# Designing an antibody Fv against a bacterial peptidyl-prolyl cis-trans isomerase

The target is a bacterial peptidyl-prolyl cis-trans isomerase: MSRQKLPSGLKIKDTQVGTGAVAERGKLVTIHYRCWQNKGESCGNSHETGQPYSFILGRRQAIAGLEYGVEGMKIGGIRQIVVSPHLAYGKNKVAGLPANAALRFEIELLNIQSPDPHQIPTTK

The starting Fv, with VH and VL each numbered sequentially: VH: EVQLVQSGAEVKKPGESLRISCKGSGYDFTKHWISWVRQMPGKGLEWMGRIYPKTSKTNYSPSFQGHVTLSADKSISTAYLQWSSLKASDTAIYYCARREFTYKNNSESWGQGTLVTVSS VL: DIQMTQSPSSLSASVGDRVTITCRASQSVGYQLNWYQQKPGKAPKLLIYAALVLASGVPSRFSGRLSGTDFTLTISSLQPEDFATYYCQQVLSLPRTFGQGTKVEIK

The two are predicted to dock like this:
């Protein structure tokens, strides 16, 4: 039996392990997050936007580092991740972020739901 | 335990100023956005804007930008909605609301509403 | 701004009926959509967030569904306390626009 290997450029630390359901590919997940760069500059904060963020895990609806970082979390869990640029925006300059920015997140998993297969939009 | 209590009904004339209040209790007032929502008589809900009391950061709907001012007084856990010059079309019920998003509690708290009547 | 178009504007139904209300976003909002219930003279109450997830204390007869930019709220078996006006709200971007509402009336 082998452990699933994390992708290169992602570091994970669980600061609180949740209970109950596990975030798996194909599930609708809802998270709170805080994002910052190495010097402490904010790159987003769902508490500041006033709304949790929801996406289907494994459908490229979030940056790769965030999708990999949420996978395996349990509801109520809090996880810190460090995401290398190739798992984030890479060379692209995105509003307020320099090219090749490494990102740090603190993620709280709020909910997991199995979407109806007819409700999953196709990627276009 | 979380409560938002709004000031009482107001009757005003066009051109007058008004400030209505929304007092929060049962939570850390400074760490949560307060949103304001208008409902004109017989009409639907309209999102007006929001304020983050800790920093006084605001966002306004374009429809209300420049017509209303949002503010907060952290020392008394109170948010305010203010007009410098009321119009008859400002006749409506105004709600304040606070969202709470935790894995244990997925609810919102709403004030009871403040009826503002603006007529000659 | 993202426009939210609800239909129907009103409907009449009997206790026990299955009721479906739709809401269409003018552009993609992902799952960033809430549903609210409002009874006359009362503040709105959150029913569903993230398009699909029931808020705390909301009965299981309420459910949400989406396909692309089309969202639905379903009440599987209408109860007397469900006669109200229902609103969708997109919460992806500012302003947090509401749909115009759907009034559910007793037949």
């Amino acid at each position: 039996m082998s452990r699933q290997k994390l992708p290169s450029g992602l570091k994970i630390k669980d600061t609180q392990v949740g209970t109950g359901a596990v975030a798996e590919r194909g599930k609708l997940v809802t998270i709170h997050y805080r994002c910052w760069q190495n010097k402490g500059e904010s790159c987003g904060n769902s508490h500041e936007t006033g709304q949790p963020y929801s996406f289907i895990l494994g459908r490229r609806q979030a940056i790769a580092g965030l999708e990999y970082g949420v996978e395996g979390m349990k509801i109520g869990g809090i996880r810190q991740i460090v995401v290398s640029p190739h798992l984030a925006y890479g060379k692209n300059k995105v509003a307020g972020l320099p090219a090749n920015a490494a990102l740090r997140f603190e993620i709280e998993l709020l909910n997991i739901q199995s979407p109806d297969p007819h409700q999953i939009p196709t990627t276009k | 335990e979380v409560q938002l209590v709004q000031s009482g009904a107001e009757v005003k004339k066009p051109g007058e100023s008004l400030r209505i209040s929304c007092k929060g209790s049962g939570y850390d007032f400074t760490k949560h956005w307060i949103s304001w929502v208008r409902q004109m008589p017989g009409k639907g809900l309209e999102w007006m804007g929001r304020i983050y009391p800790k920093t006084s950061k605001t966002n306004y709907s374009p429809s209300f930008q420049g017509h209303v001012t949002l503010s907060a007084d952290k020392s008394i856990s109170t948010a305010y909605l203010q007009w410098s010059s009321l119009k008859a079309s400002d006749t409506a019920i105004y709600y304040c609301a606070r969202r709470e998003f935790t894995y244990k509690n997925n609810s919102e708290s709403w004030g009871q509403g403040t009826l503002v009547t603006v007529s000659s | 701004d993202i426009q939210m178009t609800q239909s129907p504007s009103s409907l009449s139904a009997s206790v026990g009926d299955r009721v479906t209300i739709t809401c269409r976003a003018s552009q993609s909002v992902g799952y960033q959509l809430n549903w609210y219930q409002q009874k006359p003279g009362k503040a709105p109450k959150l029913l569903i967030y993230a398009a699909l997830v029931l808020a705390s204390g909301v009965p299981s007869r309420f459910s949400g569904r989406l396909s692309g930019t089309d969202f639905t709220l379903t009440i599987s078996s209408l109860q007397p306390e469900d006669f109200a006006t229902y609103y969708c709200q997109q919460v992806l971007s500012l302003p947090r626009t509401f749909g115009q509402g759907t009034k559910v009336e007793i037949k």

However plausible, the structures and binding effects described here are computed, not measured.

## VH R99N

Q: VH Arg99, in CDR-H3, hydrogen-bonds to target Gln51. What happens with the shorter, neutral asparagine?

A: Predicted binding is weaker, so the starting design remains the template. The mutant has no reliable pose to inspect, but arginine's reach or charge may matter.

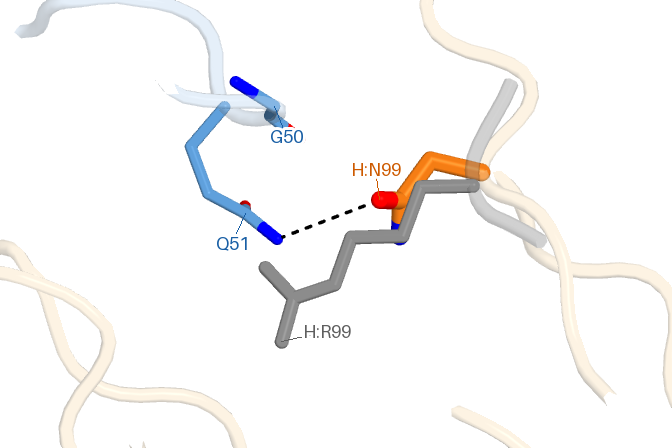
VH R99N near target Gly50 and Gln51, with the old side chain gray, the new one orange and target residues blue. In every panel, a dashed line is a polar contact in that particular model; a bond that most other predictions lack is treated as absent in the text.

## VL R96L

Q: VL Arg96, in CDR-L3, hydrogen-bonds to the backbone of target Thr49. How does leucine compare?

A: It scores about level with the template and is not kept. Leucine makes no lasting target contact, which suggests the hydrogen bond is dispensable.

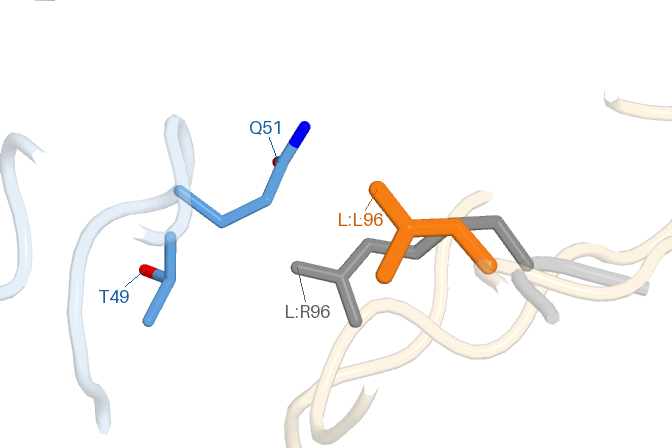
VL R96L near target Thr49 and Gln51.

## VH F101Y

Q: VH Phe101, in CDR-H3, rests against target His32, Gln51 and Pro52. What does adding a hydroxyl do?

A: The predicted effect is neutral, and phenylalanine stays. Tyrosine still meets target His32 and Pro52 and bonds to His32 through its own backbone, while VL Gln32 gains a hydrogen bond to target Gln51. Either ring seems to fit.

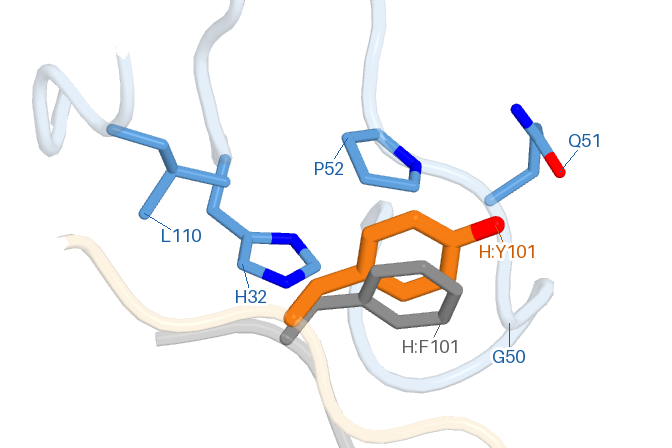
VH F101Y among target His32, Gln51 and Pro52.

## VH Y103R + VL Y49L

Q: VH Tyr103, in CDR-H3, lies on target Ile75, Gly76 and Leu110, while framework VL Tyr49 grazes target Thr30 and Asn111. What if they become arginine and leucine, respectively?

A: The mutant scores far below the template and is dropped. It cannot be placed reliably. A charge probably suits the greasy Ile75 and Leu110 patch poorly, though either swap could be responsible.

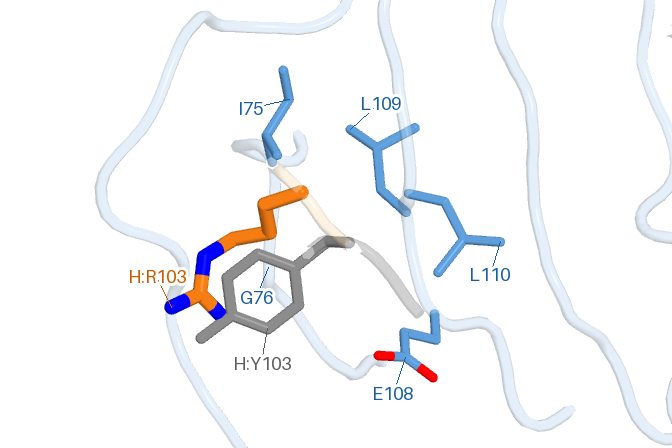
VH Y103R near target Ile75, Gly76 and Leu110.

## VL N34F

Q: VL Asn34, in CDR-L1, only just reaches target Gln51. How does a bulky phenylalanine fare?

A: Predicted binding hardly changes, and the template stands. The ring finds no steady target partner. VL Val91 and VL Arg96 gain hydrogen bonds to target Gln51, while VH Phe101 loses contact with target His32, so the shifts may cancel.

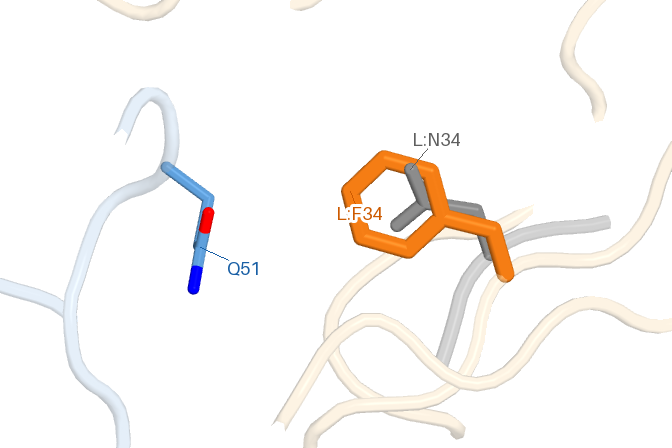
VL N34F near target Gln51.

## VH W33D

Q: VH Trp33, in CDR-H1, hydrogen-bonds to the backbone of target His47 and Glu48 and leans on Glu48. What follows from a small, acidic aspartate?

A: Predicted binding is stronger, and this mutant becomes the template. Aspartate merely brushes target Thr49 and Gly50. VL Gln32 gains contact with target Tyr53, and VH Arg50 loses its bond to the target Thr49 backbone. These contacts do not readily explain the gain, though removing bulk may let the Fv settle differently.

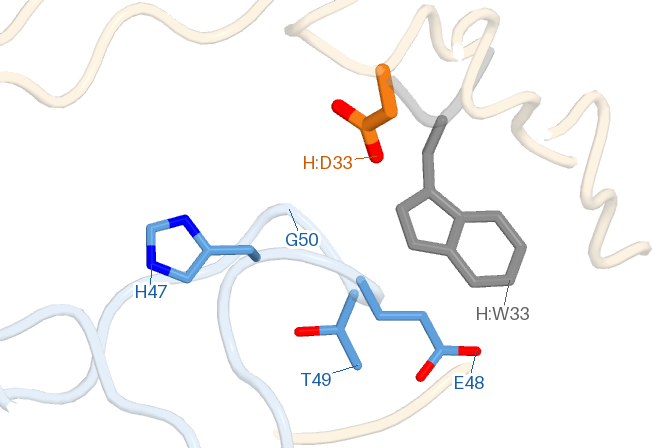
VH W33D beside target His47, Glu48, Thr49 and Gly50.

## VL Y31N

Q: VL Tyr31, in CDR-L1, sits against target Leu28, Ser54 and Ile56. What does asparagine do here?

A: The swap is expected to hurt badly, so tyrosine stays. No dependable pose emerges. A small amide probably cannot cover the nonpolar leucine and isoleucine as the ring does.

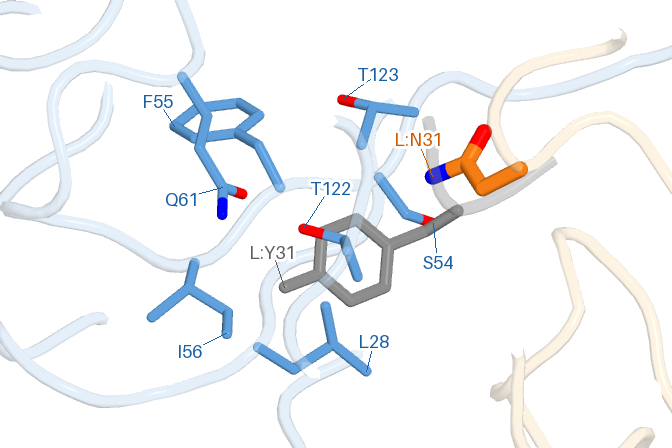
VL Y31N near target Leu28, Ser54 and Ile56.

## VH R99M + VL R96Q

Q: VH Arg99 presses against and hydrogen-bonds to target Gln51, and VL Arg96 bonds to the target Thr49 backbone. What if methionine and glutamine replace them?

A: The predicted effect is strongly negative, and neither is kept. The pose is uncertain. The earlier single swaps make VH Arg99 the likelier cause, since methionine keeps much of its length but lacks its charge and hydrogen-bond donors.

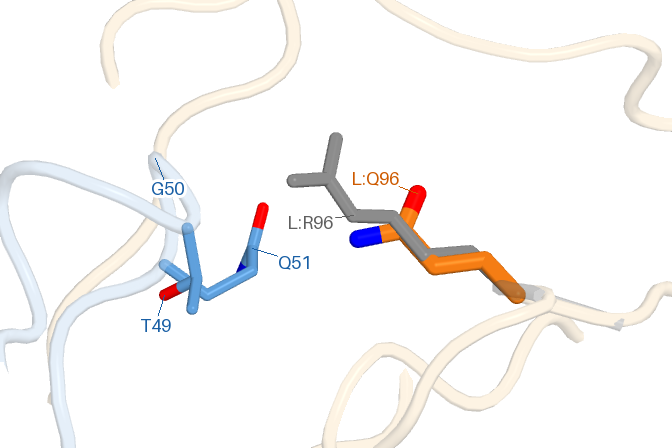
VL R96Q near target Thr49, Gly50 and Gln51, with the mutant laid onto the template's pose.

## VL V53I

Q: VL Val53, in CDR-L2, touches target Gln113. Does isoleucine's extra carbon make a difference?

A: Predicted binding is about the same, so valine remains. Isoleucine keeps that contact and also reaches target Leu28. There appears to be spare room, with little reward for filling it.

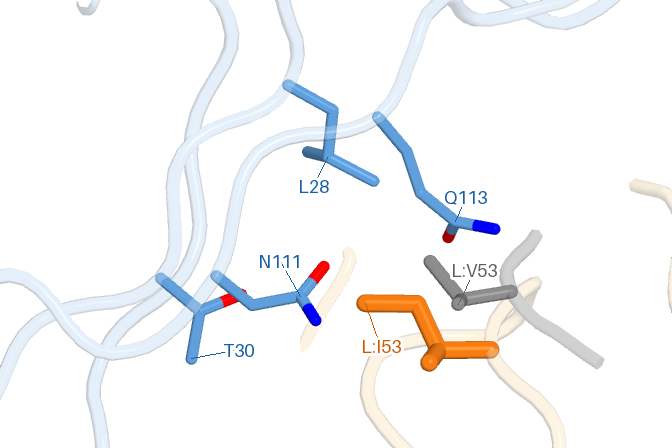
VL V53I near target Leu28 and Gln113.

## VH R99D + VL L92S

Q: VH Arg99 engages target Gln51, while VL Leu92, in CDR-L3, skims target Tyr53. How do aspartate and serine fare in their places?

A: Predicted binding is much weaker, and the pair is discarded. There is no trustworthy pose. Shortening VH residue 99 and reversing its charge is a plausible cause, although serine's share is unknown.

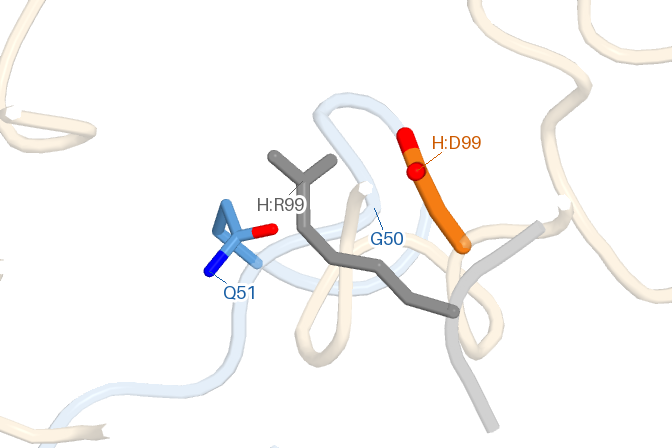
VH R99D near target Gly50 and Gln51, with the mutant laid onto the template's pose.

## VH H32N

Q: VH His32, in CDR-H1, has no consistent contact with the target. What happens when it becomes asparagine?

A: The swap is expected to help and joins the template. Asparagine hydrogen-bonds to the target His47 backbone. Next door, VH Asp33 gains a backbone-to-backbone bond with target Glu48, and VL Arg96 settles against target Thr49. The compact amide may let CDR-H1 fit this stretch of backbone more closely.

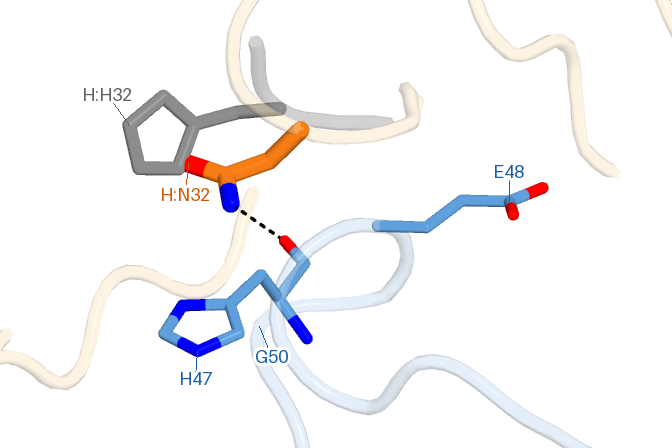
VH H32N near target His47, Glu48 and Gly50, with the old binder laid onto the new pose.

## VH Y103V + VL L92F

Q: VH Tyr103 covers target Ile75, Gly76 and Leu110, and VL Leu92 lightly touches target Tyr53. What if the first shrinks to valine and the second grows to phenylalanine?

A: The mutant scores above the template and replaces it. Valine keeps the Ile75 and Leu110 contacts, while phenylalanine has no steady target partner. VH Phe101 gains target Asn111, and VL Tyr31 trades target Gln119 and Pro121 for Phe55 and Gln61. A small nonpolar residue seems sufficient at VH 103, but neither swap can be credited alone.

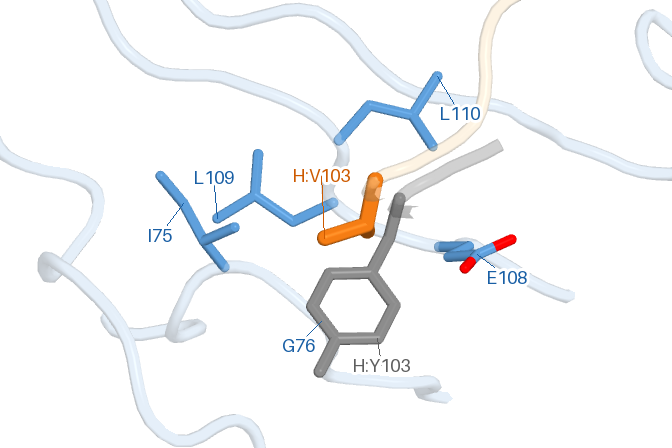
VH Y103V near target Ile75, Gly76 and Leu110.

## VH D33A + VH Y52F

Q: VH Asp33 touches target Thr49 and shares a backbone bond with target Glu48, against which VH Tyr52 of CDR-H2 rests. What comes of swapping them for alanine and phenylalanine?

A: The pair is expected to hurt greatly and is set aside. Alanine keeps the backbone bond, and phenylalanine touches both Glu48 and Thr49. However, VH Arg50 loses its salt bridge to Glu48. One or both of the removed polar groups may help position that arginine.

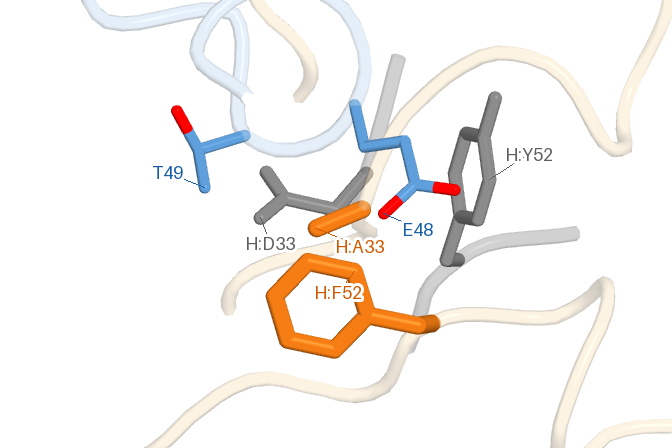
VH D33A + VH Y52F beside target Glu48 and Thr49.

## VH R99M + VL V53E

Q: VH Arg99 now lies along target Gly50 and Gln51, and VL Val53 meets target Gln113. How do methionine and glutamate compare?

A: They score far below the template, which stays. Methionine scarcely reaches Gly50 and Gln51, while glutamate keeps Gln113 and hydrogen-bonds to target Thr30 and Asn111. VH Phe101 loses target Thr30, Leu110 and Asn111. Losing the arginine, partly burying an acid, or both may outweigh the new bonds.

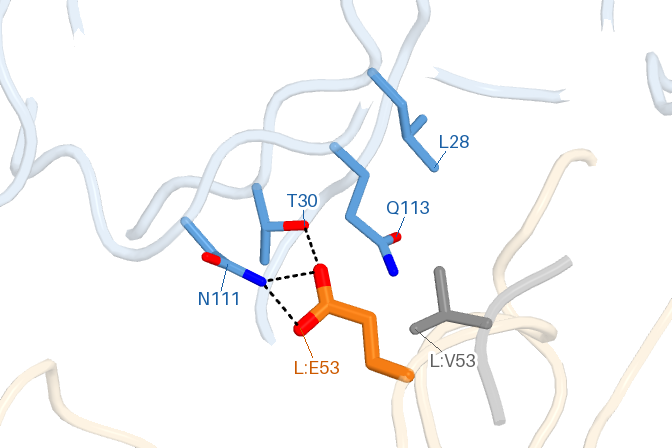
VL V53E near target Thr30, Asn111 and Gln113.

## VH E100Y + VL V53E

Q: VH Glu100, in CDR-H3, grazes target Gly50. What if it becomes tyrosine while VL Val53, beside target Gln113, again becomes glutamate?

A: Predicted binding is far weaker, and neither swap carries forward. Tyrosine also only grazes Gly50. The new glutamate bonds to target Asn111 but leaves Gln113, and VH Phe101 sheds the same contacts as in the previous mutant. Hydrogen bonds may not repay the cost of stripping water from the acid, though this pair alone cannot show that.

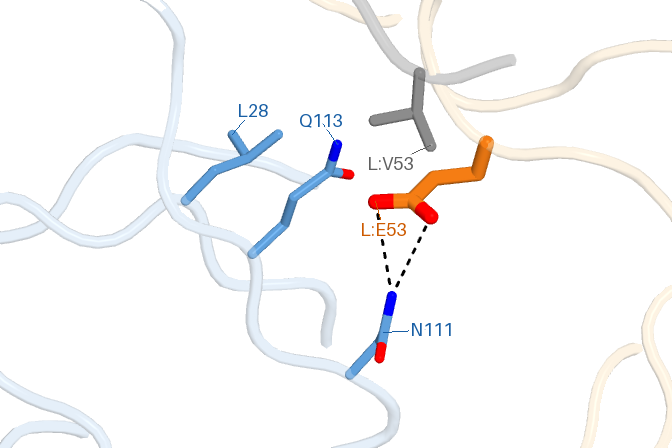
VL V53E near target Leu28, Asn111 and Gln113.

## VH F101L

Q: VH Phe101 nestles among target Thr30, Pro52, Leu110 and Asn111, and its backbone bonds to target His32. What does leucine change?

A: The predicted effect is negative, so phenylalanine is retained. Leucine preserves the backbone bond and the Pro52 and Leu110 contacts but misses Thr30 and Asn111. Since tyrosine is tolerated earlier, a broad, flat ring probably suits this surface best.

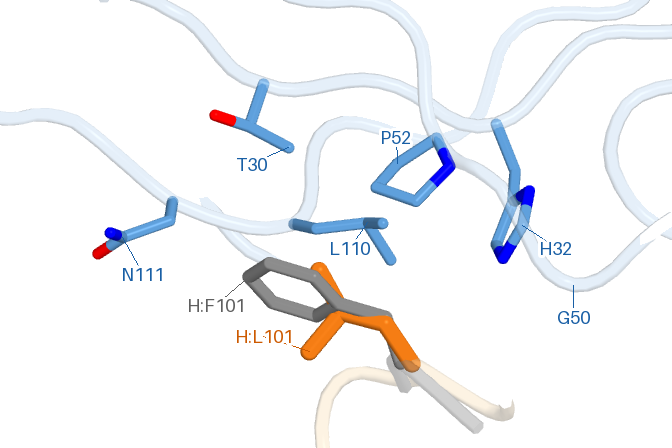
VH F101L among target Thr30, His32, Pro52, Leu110 and Asn111.

## VH E100Y

Q: VH Glu100 makes only glancing contact with target Gly50. What does tyrosine do on its own?

A: It scores about even with the template and is not adopted. Tyrosine lies against target His32 and His47 and hydrogen-bonds to His47, perhaps offsetting VH Phe101's renewed loss of target Thr30, Leu110 and Asn111. This points to VL V53E, alone or in combination, as the liability in the earlier pair.

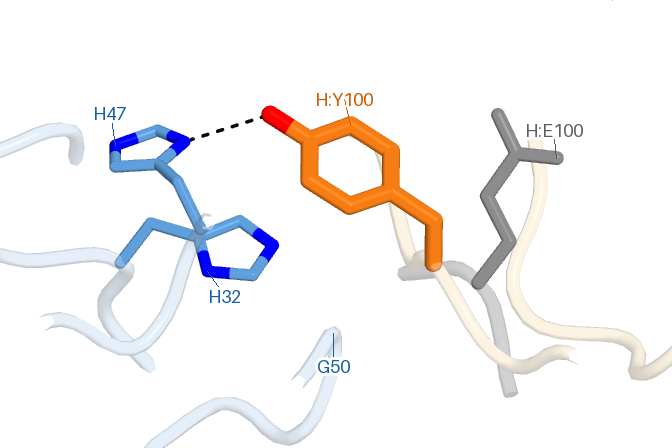
VH E100Y near target His32, His47 and Gly50.

## The final design: VH H32N + VH W33D + VH Y103V + VL L92F

The best design overall has a confidently modelled interface and far stronger predicted binding than the start: VH: EVQLVQSGAEVKKPGESLRISCKGSGYDFTKNDISWVRQMPGKGLEWMGRIYPKTSKTNYSPSFQGHVTLSADKSISTAYLQWSSLKASDTAIYYCARREFTVKNNSESWGQGTLVTVSS VL: DIQMTQSPSSLSASVGDRVTITCRASQSVGYQLNWYQQKPGKAPKLLIYAALVLASGVPSRFSGRLSGTDFTLTISSLQPEDFATYYCQQVFSLPRTFGQGTKVEIK

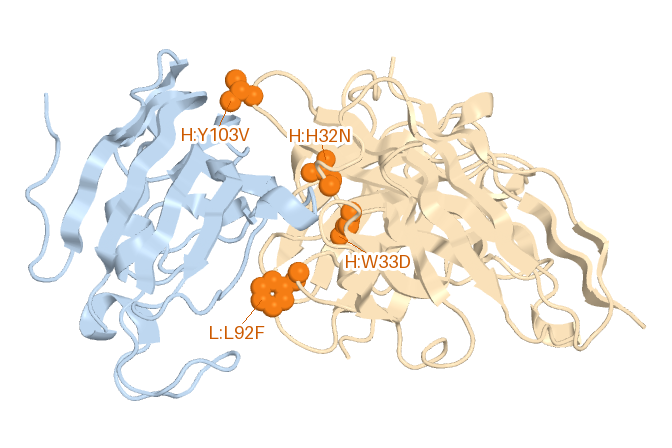
The final complex, with the target pale blue, the binder pale orange and side chains that differ from the start as orange spheres.

## What this target wants from a binder

In CDR-H3, the predictions favor arginine at VH 99 against target Gly50 and Gln51, an aromatic ring at VH 101 over target Pro52, and a nonpolar side chain at VH 103 for target Ile75 and Leu110. Valine serves there, though it is tested only alongside VL Phe92.

Along target His47 to Thr49, they favor small polar residues: asparagine at VH 32 and aspartate at VH 33. Keeping VH Asp33 and VH Tyr52 together may support the salt bridge from VH Arg50 to target Glu48. In VL, they favor tyrosine at 31 over target Leu28 and Ile56, and valine or isoleucine at 53 beside target Gln113. VL 34, VL 96 and VH 100 each tolerate the single swap tried.

The predictions argue against replacing VH Arg99 or removing the rings of VH Phe101 and VL Tyr31. Less certainly, because the evidence comes from paired swaps, they disfavor arginine at VH 103 and glutamate at VL 53, even when that glutamate adds hydrogen bonds.